Student: The target is dolichyl-diphosphooligosaccharide--protein glycosyltransferase subunit 2 from Flavobacteriaceae, possibly just one domain: MNLLKFKDWKKKAENLFGENIEDWKFQCPSCKGVQTLKDFKEAKIKDPETKFYFSCIGRWVENKGCKWTLGGLLQIHKTEVINKDGESIPVFEFDNSTVEK

The starting antibody Fv is: VH: DVQLQESGPSLVKPSQTLSLTCSVTGDTKTIILVSWIRKFPGNRLEYMGFVDIYGETGYNPSLKSRISITRDTSKNQYYLDLNSVTTEDTATYYCANWSLVYWGQGTLVTVSA VL: DIVLTQSPATLSVTPGNSVSLSCRASQSIENRLHWYQQKSHESPRLLIKYATYLMSGIPSRFSGSGSGTDFTLSINSVETEDFGMYFCQQVYAQPLTFGGGTKLEIK

Predicted starting complex, target first:
Amino acid sequence: MNLLKFKDWKKKAENLFGENIEDWKFQCPSCKGVQTLKDFKEAKIKDPETKFYFSCIGRWVENKGCKWTLGGLLQIHKTEVINKDGESIPVFEFDNSTVEK
Amino acid sequence: DVQLQESGPSLVKPSQTLSLTCSVTGDTKTIILVSWIRKFPGNRLEYMGFVDIYGETGYNPSLKSRISITRDTSKNQYYLDLNSVTTEDTATYYCANWSLVYWGQGTLVTVSA
Amino acid sequence: DIVLTQSPATLSVTPGNSVSLSCRASQSIENRLHWYQQKSHESPRLLIKYATYLMSGIPSRFSGSGSGTDFTLSINSVETEDFGMYFCQQVYAQPLTFGGGTKLEIK
Repeated sequence: MNLLKFKDWKKKAENLFGENIEDWKFQCPSCKGVQTLKDFKEAKIKDPETKFYFSCIGRWVENKGCKWTLGGLLQIHKTEVINKDGESIPVFEFDNSTVEK
Repeated sequence: DVQLQESGPSLVKPSQTLSLTCSVTGDTKTIILVSWIRKFPGNRLEYMGFVDIYGETGYNPSLKSRISITRDTSKNQYYLDLNSVTTEDTATYYCANWSLVYWGQGTLVTVSA
Repeated sequence: DIVLTQSPATLSVTPGNSVSLSCRASQSIENRLHWYQQKSHESPRLLIKYATYLMSGIPSRFSGSGSGTDFTLSINSVETEDFGMYFCQQVYAQPLTFGGGTKLEIK
């Protein structure tokens, strides 16, 4: 299990995708689909900022992604992000397959 | 911060259904699931199961025929039902968040004739 | 089910001395082990997650080590508030399971 402080996780995302959180790319570990916060906002998903990094968009959008979410029975996540209280949350891995340097 | 609190009867007769409520207050948007855990006399802990914010459940196989964990999102309440109880179900029952950082205070349920 | 065996069952210590508590898993669980403290009439308190990560607000005299099947919780210079039950928990596979506990008591 990879435990990252929020600051370090944010810095990693910024190095890969830039400072606009809407451009951060996450990969679902089940279907391998790539999703962003922008995708969630365009789909009008409620509270998208709390969902886009741990639940597949297919829970809300037909024919896109799958029904996978972290926090279910299968704990296949590889990274947890530690918040200010020392509690952690599971996250999807970043998708860096299309990142330009 | 999140606060969890268990409520329900402290005494249940054998063969009846044990029903408990977990009330969640504070920063409820950070909840991704609620788990139920129990502590038997003699300090043995058992993870019972969970329900997530999408209604998906997972149960300990030892309980799967008797357990139901449900929720009411409008009330931020999570429910444990355990059917056909015996004296072996006497325990302190806890609800907790996904990371098991925030726990309720626990409620002792005694199963006795 | 993954069985966690904690030893010793009871550990008597004079405050100021250091102790180590053992947790052994029936199979490799990588680093997916948590440590809890539970005092009388209180809920369990998460001390250490994933074998070595000390939770915020937990005194630095607590530390965890190990991976695979053998894990240790260490307490340097035990204080009177440290007495109580200590449990390990695996989060590698369902069902999540706990060890039988170690009671830390005053000598």

Tutor: Every structure and every verdict on binding here comes from prediction, not measurement.

Student: Numbering each chain sequentially, how would you categorise light Y50W: affinity-enhancing, reducing or neutral?

Tutor: Affinity-reducing, by prediction. In CDR-L2, light Y50 rests against target M1, L3 and E80 and hydrogen-bonds to E80. Tryptophan yields no reliable pose, perhaps because its larger ring crowds the site. The starting design remains the incumbent.

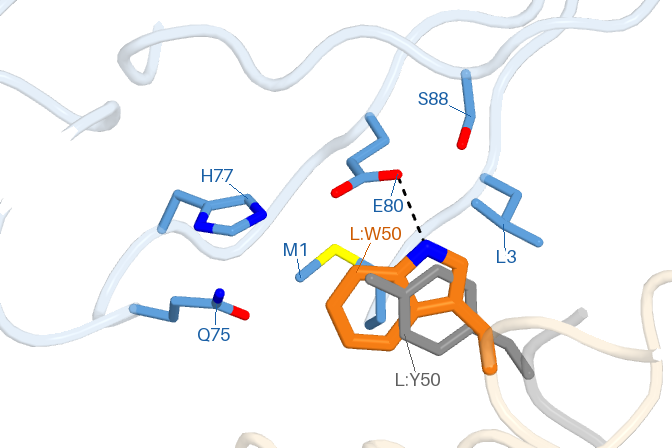
Light Y50W near target M1, L3 and E80, with the old side chain gray, the new one orange and target residues blue. Each close-up shows one of several predicted models, with close polar atoms joined by dashes; the discussion ignores those that don't recur across predictions.

Student: What effect does heavy L33S have?

Tutor: Predicted affinity decreases. This CDR-H1 leucine only grazes target G71, yet with serine the complex cannot be placed confidently. So small a contact hardly explains that; leucine may support the loop.

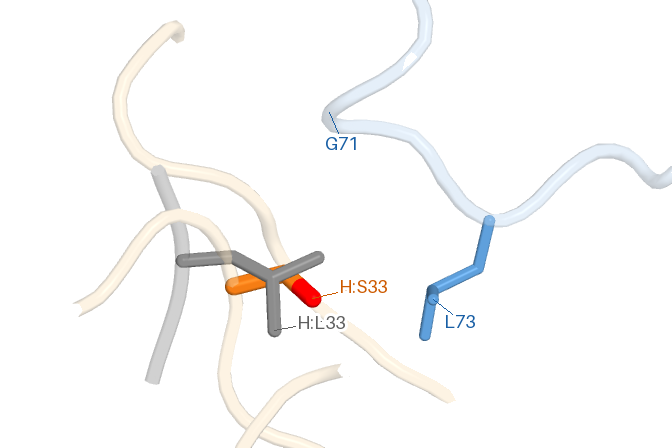
Heavy L33S beside target G71 and L73.

Student: Is heavy W98Y tolerated without loss of affinity?

Tutor: Yes, and predicted affinity even improves greatly. The CDR-H3 tryptophan lies against target G71, E80 and P90. Tyrosine keeps those contacts and adds hydrogen bonds to target H77 and E80, so a ring tipped with a hydroxyl seems to suit this partly polar site. This design becomes the incumbent.

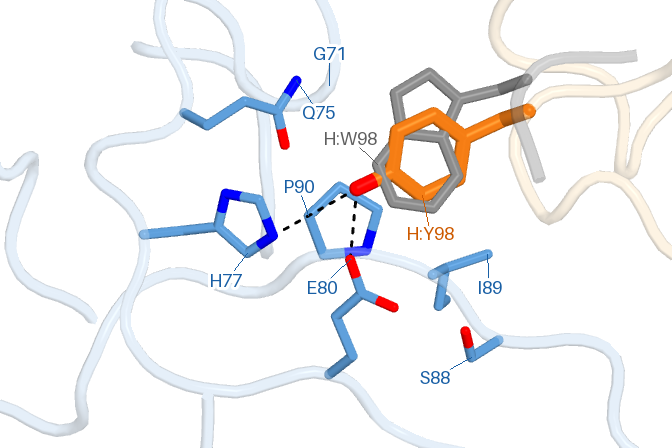
Heavy W98Y among target G71, H77, E80 and P90.

Student: Which category does heavy I53T fall into?

Tutor: Strongly affinity-reducing, as modelled. The CDR-H2 isoleucine brushes target F54, while threonine makes no lasting contact. Elsewhere, heavy K29 loses its salt bridge to target D47, heavy S99 leaves target E87, and light S56 leaves target D85. Such scattered losses suggest the whole fit shifts.

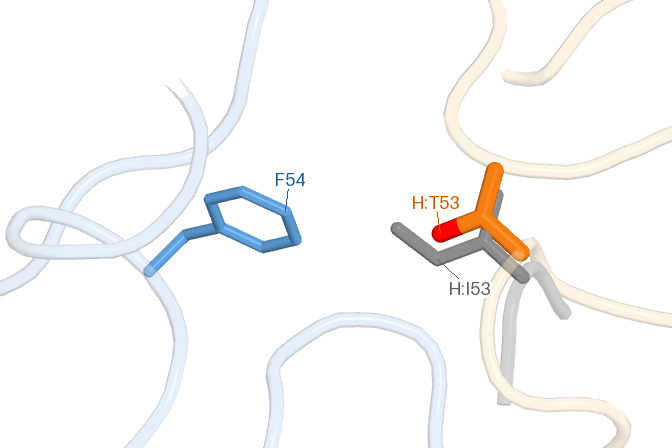
Heavy I53T beside target F54.

Student: How does light N31T affect affinity?

Tutor: It has no discernible predicted effect. In CDR-L1, asparagine touches target M1 and hydrogen-bonds to its backbone, whereas threonine scarcely reaches it. Light K49 gains contact with target L3, and light S56 loses target D85. The hydrogen bond looks dispensable, but the incumbent stays.

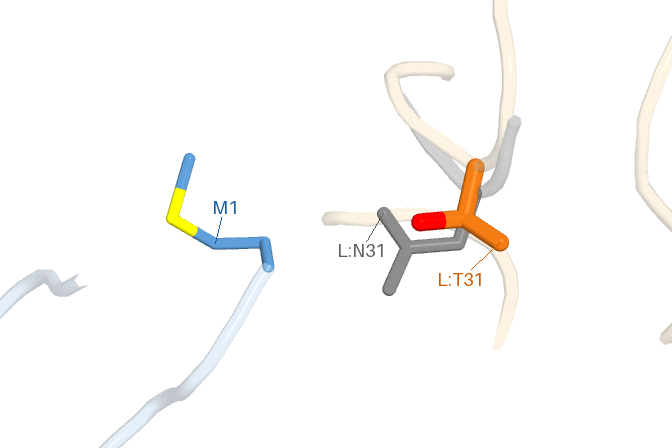
Light N31T beside target M1.

Student: Can the incumbent take light Y50A without losing affinity?

Tutor: Yes, and computed affinity improves. Alanine gives up the tyrosine's contacts with target M1 and E80, hydrogen bond included, and touches only L3. Light K49 also gains target L3, while light S56 loses target D85. Given the tryptophan result, this position may prefer less bulk, particularly now that heavy Y98 bonds to target E80. The new incumbent carries both mutations.

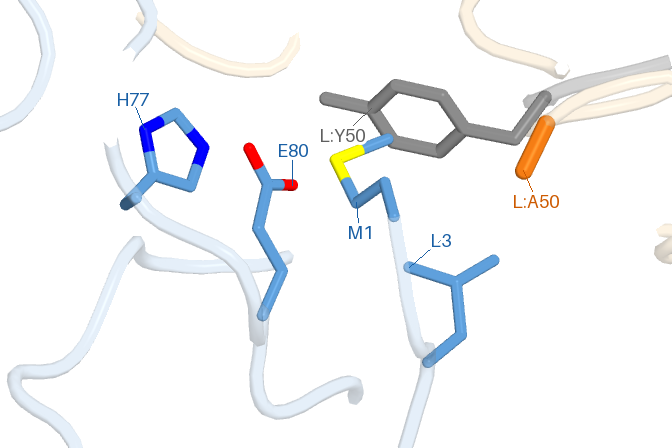
Light Y50A near target M1, L3 and E80.

Student: How would you classify heavy N97R?

Tutor: Sharply affinity-reducing in the prediction. The CDR-H3 asparagine hydrogen-bonds to target E87, and arginine makes a salt bridge there instead. But heavy I32 moves from target F54 to G71 and I89, and heavy L33 picks up target L73. Heavy Y98 loses target G71, and heavy K29 loses its bridge to target D47. The long side chain apparently pairs its charge at the expense of the surrounding fit.

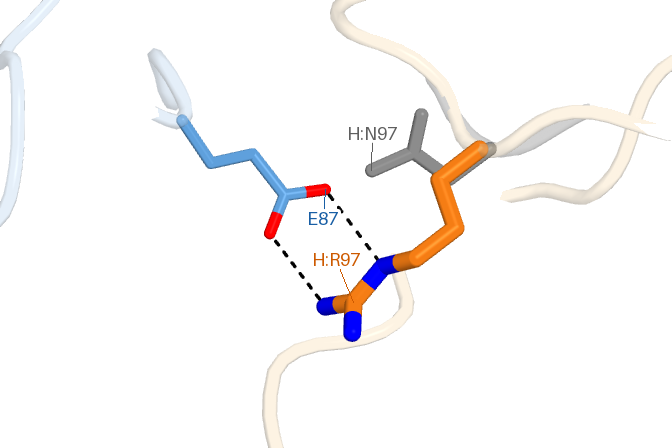
Heavy N97R beside target E87.

Student: Evaluate the effect of heavy Y102E.

Tutor: Predicted affinity falls steeply. The CDR-H3 tyrosine leans on target E87, and glutamate puts a negative charge beside that acid, which probably repels it. Heavy L33 gains target G71, but heavy S99 loses target S88, and light Q94 loses its hydrogen bond to the backbone of target G72.

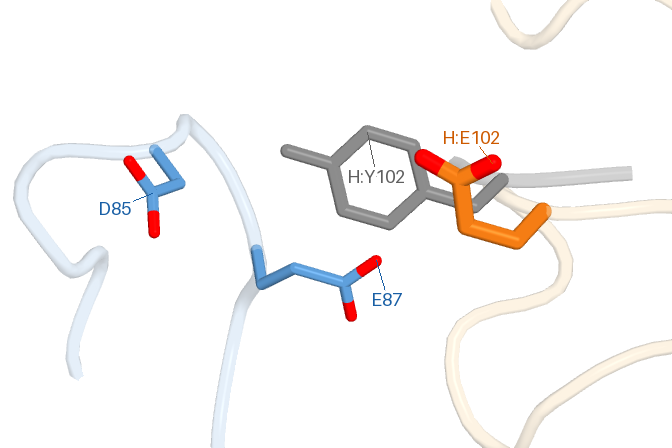
Heavy Y102E near target D85 and E87.

Student: Is heavy Y98K tolerated?

Tutor: No, much of the predicted affinity is lost. Tyrosine fits against target G71, E80 and P90 and bonds to H77 and E80; lysine gives no dependable pose. It could in principle pair with target E80, but a flexible charged chain seems a poor substitute for the ring.

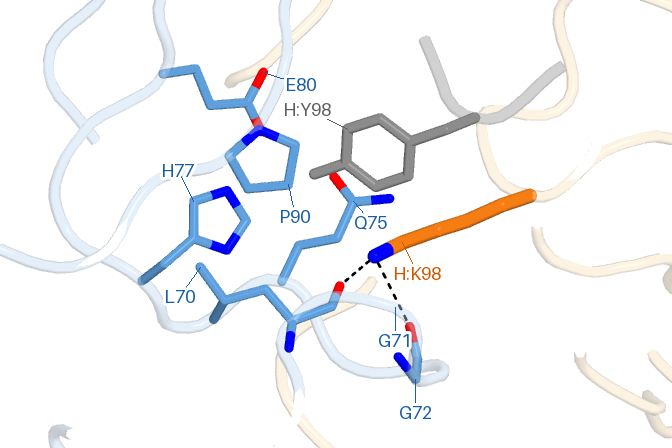
Heavy Y98K among target G71, H77, E80 and P90.

Student: Is heavy Y54S enhancing, reducing or neutral?

Tutor: It is expected to reduce affinity. This CDR-H2 tyrosine hydrogen-bonds to target S55 and spreads across S55, R59, W60 and T69. Serine touches and bonds to R59 alone. Although heavy I53 settles against target F54, that apparently cannot replace the ring's broad coverage.

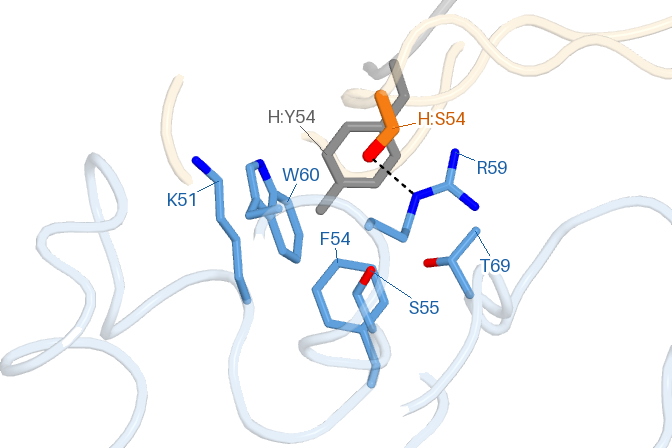
Heavy Y54S near target S55, R59, W60 and T69.

Student: What does heavy S99Y do to affinity?

Tutor: Modelled affinity decreases greatly. The small CDR-H3 serine nestles against target E87 and S88. With tyrosine no convincing arrangement emerges, plausibly because there is no room for a ring.

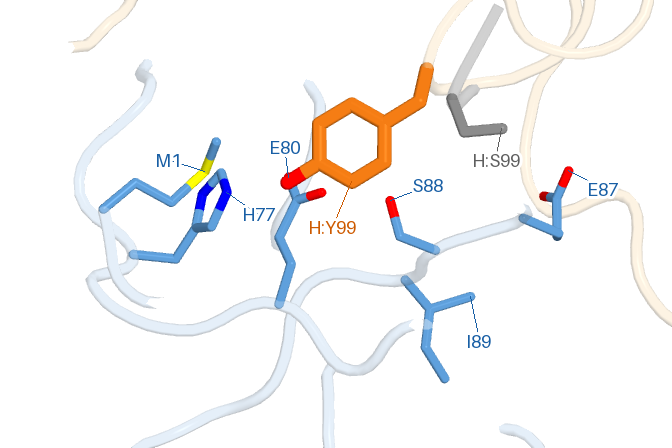
Heavy S99Y laid onto the earlier design's pose, near target E87 and S88.

Student: Does affinity hold up with light R32F?

Tutor: No, the predicted loss is large. The CDR-L1 arginine contacts target M1 and hydrogen-bonds to the backbone of target H77. Phenylalanine's side chain cannot donate that bond, which may be why its pose is uncertain.

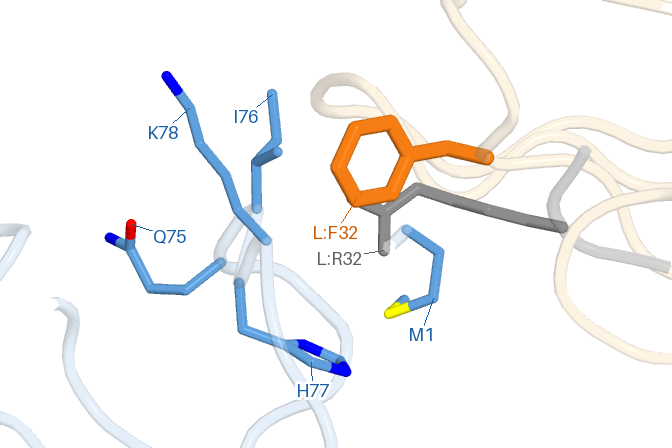
Light R32F near target M1 and H77.

Student: How would you categorise heavy N97H?

Tutor: Strongly affinity-reducing, by prediction. Asparagine bonds to target E87, while the histidine design has no trustworthy pose. Both histidine and arginine can donate hydrogen bonds, but both are larger, so a compact donor seems to fit best.

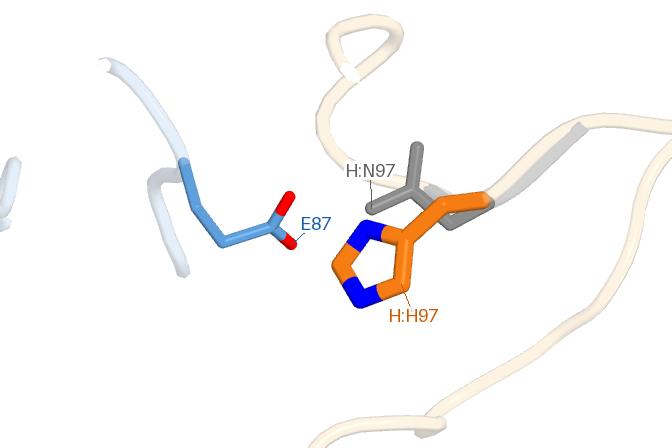
Heavy N97H laid onto the earlier design's pose, beside target E87.

Student: What is the effect of heavy Y98N?

Tutor: Computed affinity drops heavily, and no pose is well supported. Asparagine is polar, but probably too short to cover target G71 and P90 while bonding to H77 and E80 as tyrosine does.

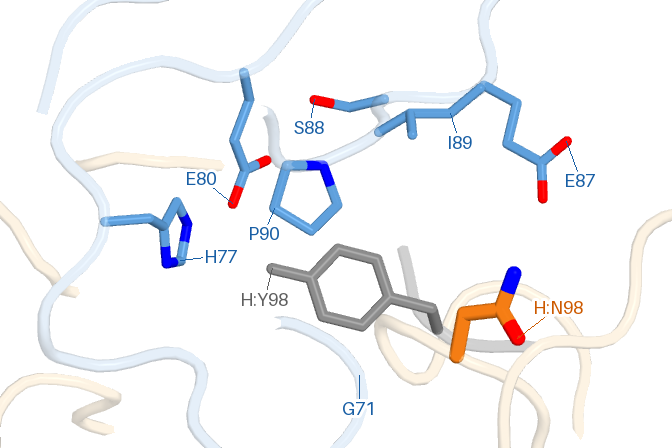
Heavy Y98N among target G71, H77, E80 and P90.

Student: Is heavy Y98S tolerated?

Tutor: No, predicted affinity is far lower, again without a settled pose. Serine keeps a hydroxyl but lacks the ring that meets target G71 and P90 and carries that group to H77 and E80. The substitutions here together suggest that both ring and hydroxyl matter.

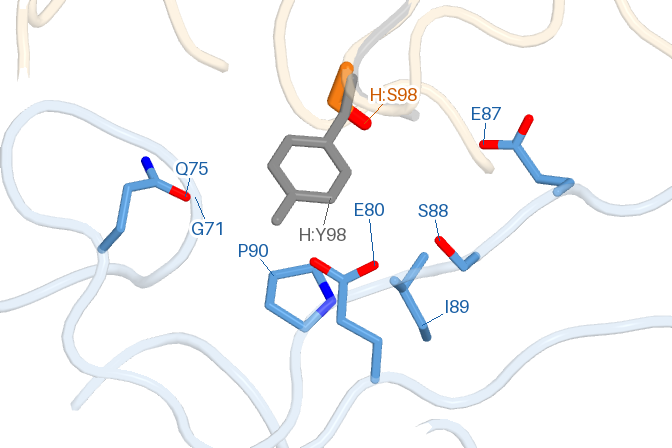
Heavy Y98S laid onto the earlier design's pose, near target G71, E80 and P90.

Student: Which design is best overall?

Tutor: Heavy W98Y + light Y50A, predicted to bind far better than the start, with a moderately confident interface: VH: DVQLQESGPSLVKPSQTLSLTCSVTGDTKTIILVSWIRKFPGNRLEYMGFVDIYGETGYNPSLKSRISITRDTSKNQYYLDLNSVTTEDTATYYCANYSLVYWGQGTLVTVSA VL: DIVLTQSPATLSVTPGNSVSLSCRASQSIENRLHWYQQKSHESPRLLIKAATYLMSGIPSRFSGSGSGTDFTLSINSVETEDFGMYFCQQVYAQPLTFGGGTKLEIK

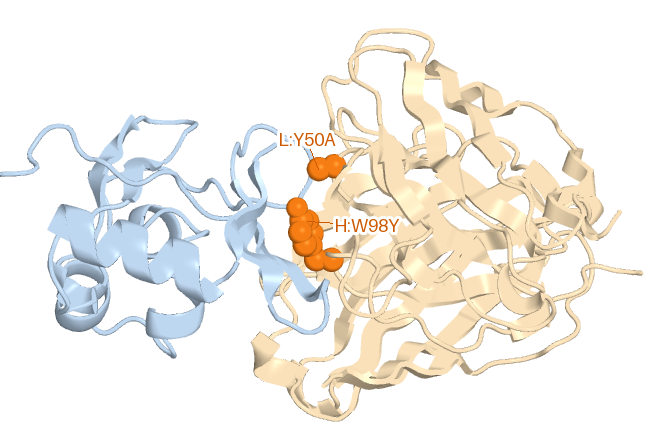
The whole final complex, with the target pale blue, the binder pale orange and side chains differing from the start as orange spheres.

Student: So what does this target want from a binder?

Tutor: The predictions favor tyrosine at heavy 98, covering target G71 and P90 and bonding to H77 and E80, and another at heavy 54, spanning target S55, R59, W60 and T69. Around target E87, they favor a compact donor at heavy 97, a small residue at heavy 99 and tyrosine at heavy 102. Light 32 does well with arginine reaching the backbone of target H77, and light 50 with alanine beside target L3, while light 31 seems more forgiving.

They disfavor extra bulk at heavy 97, heavy 99 and light 50, an acid beside target E87, and losing either the heavy 54 or heavy 98 ring. They also argue against swapping the hydrophobic heavy L33 and I53 for small polar residues, however little those two touch the target.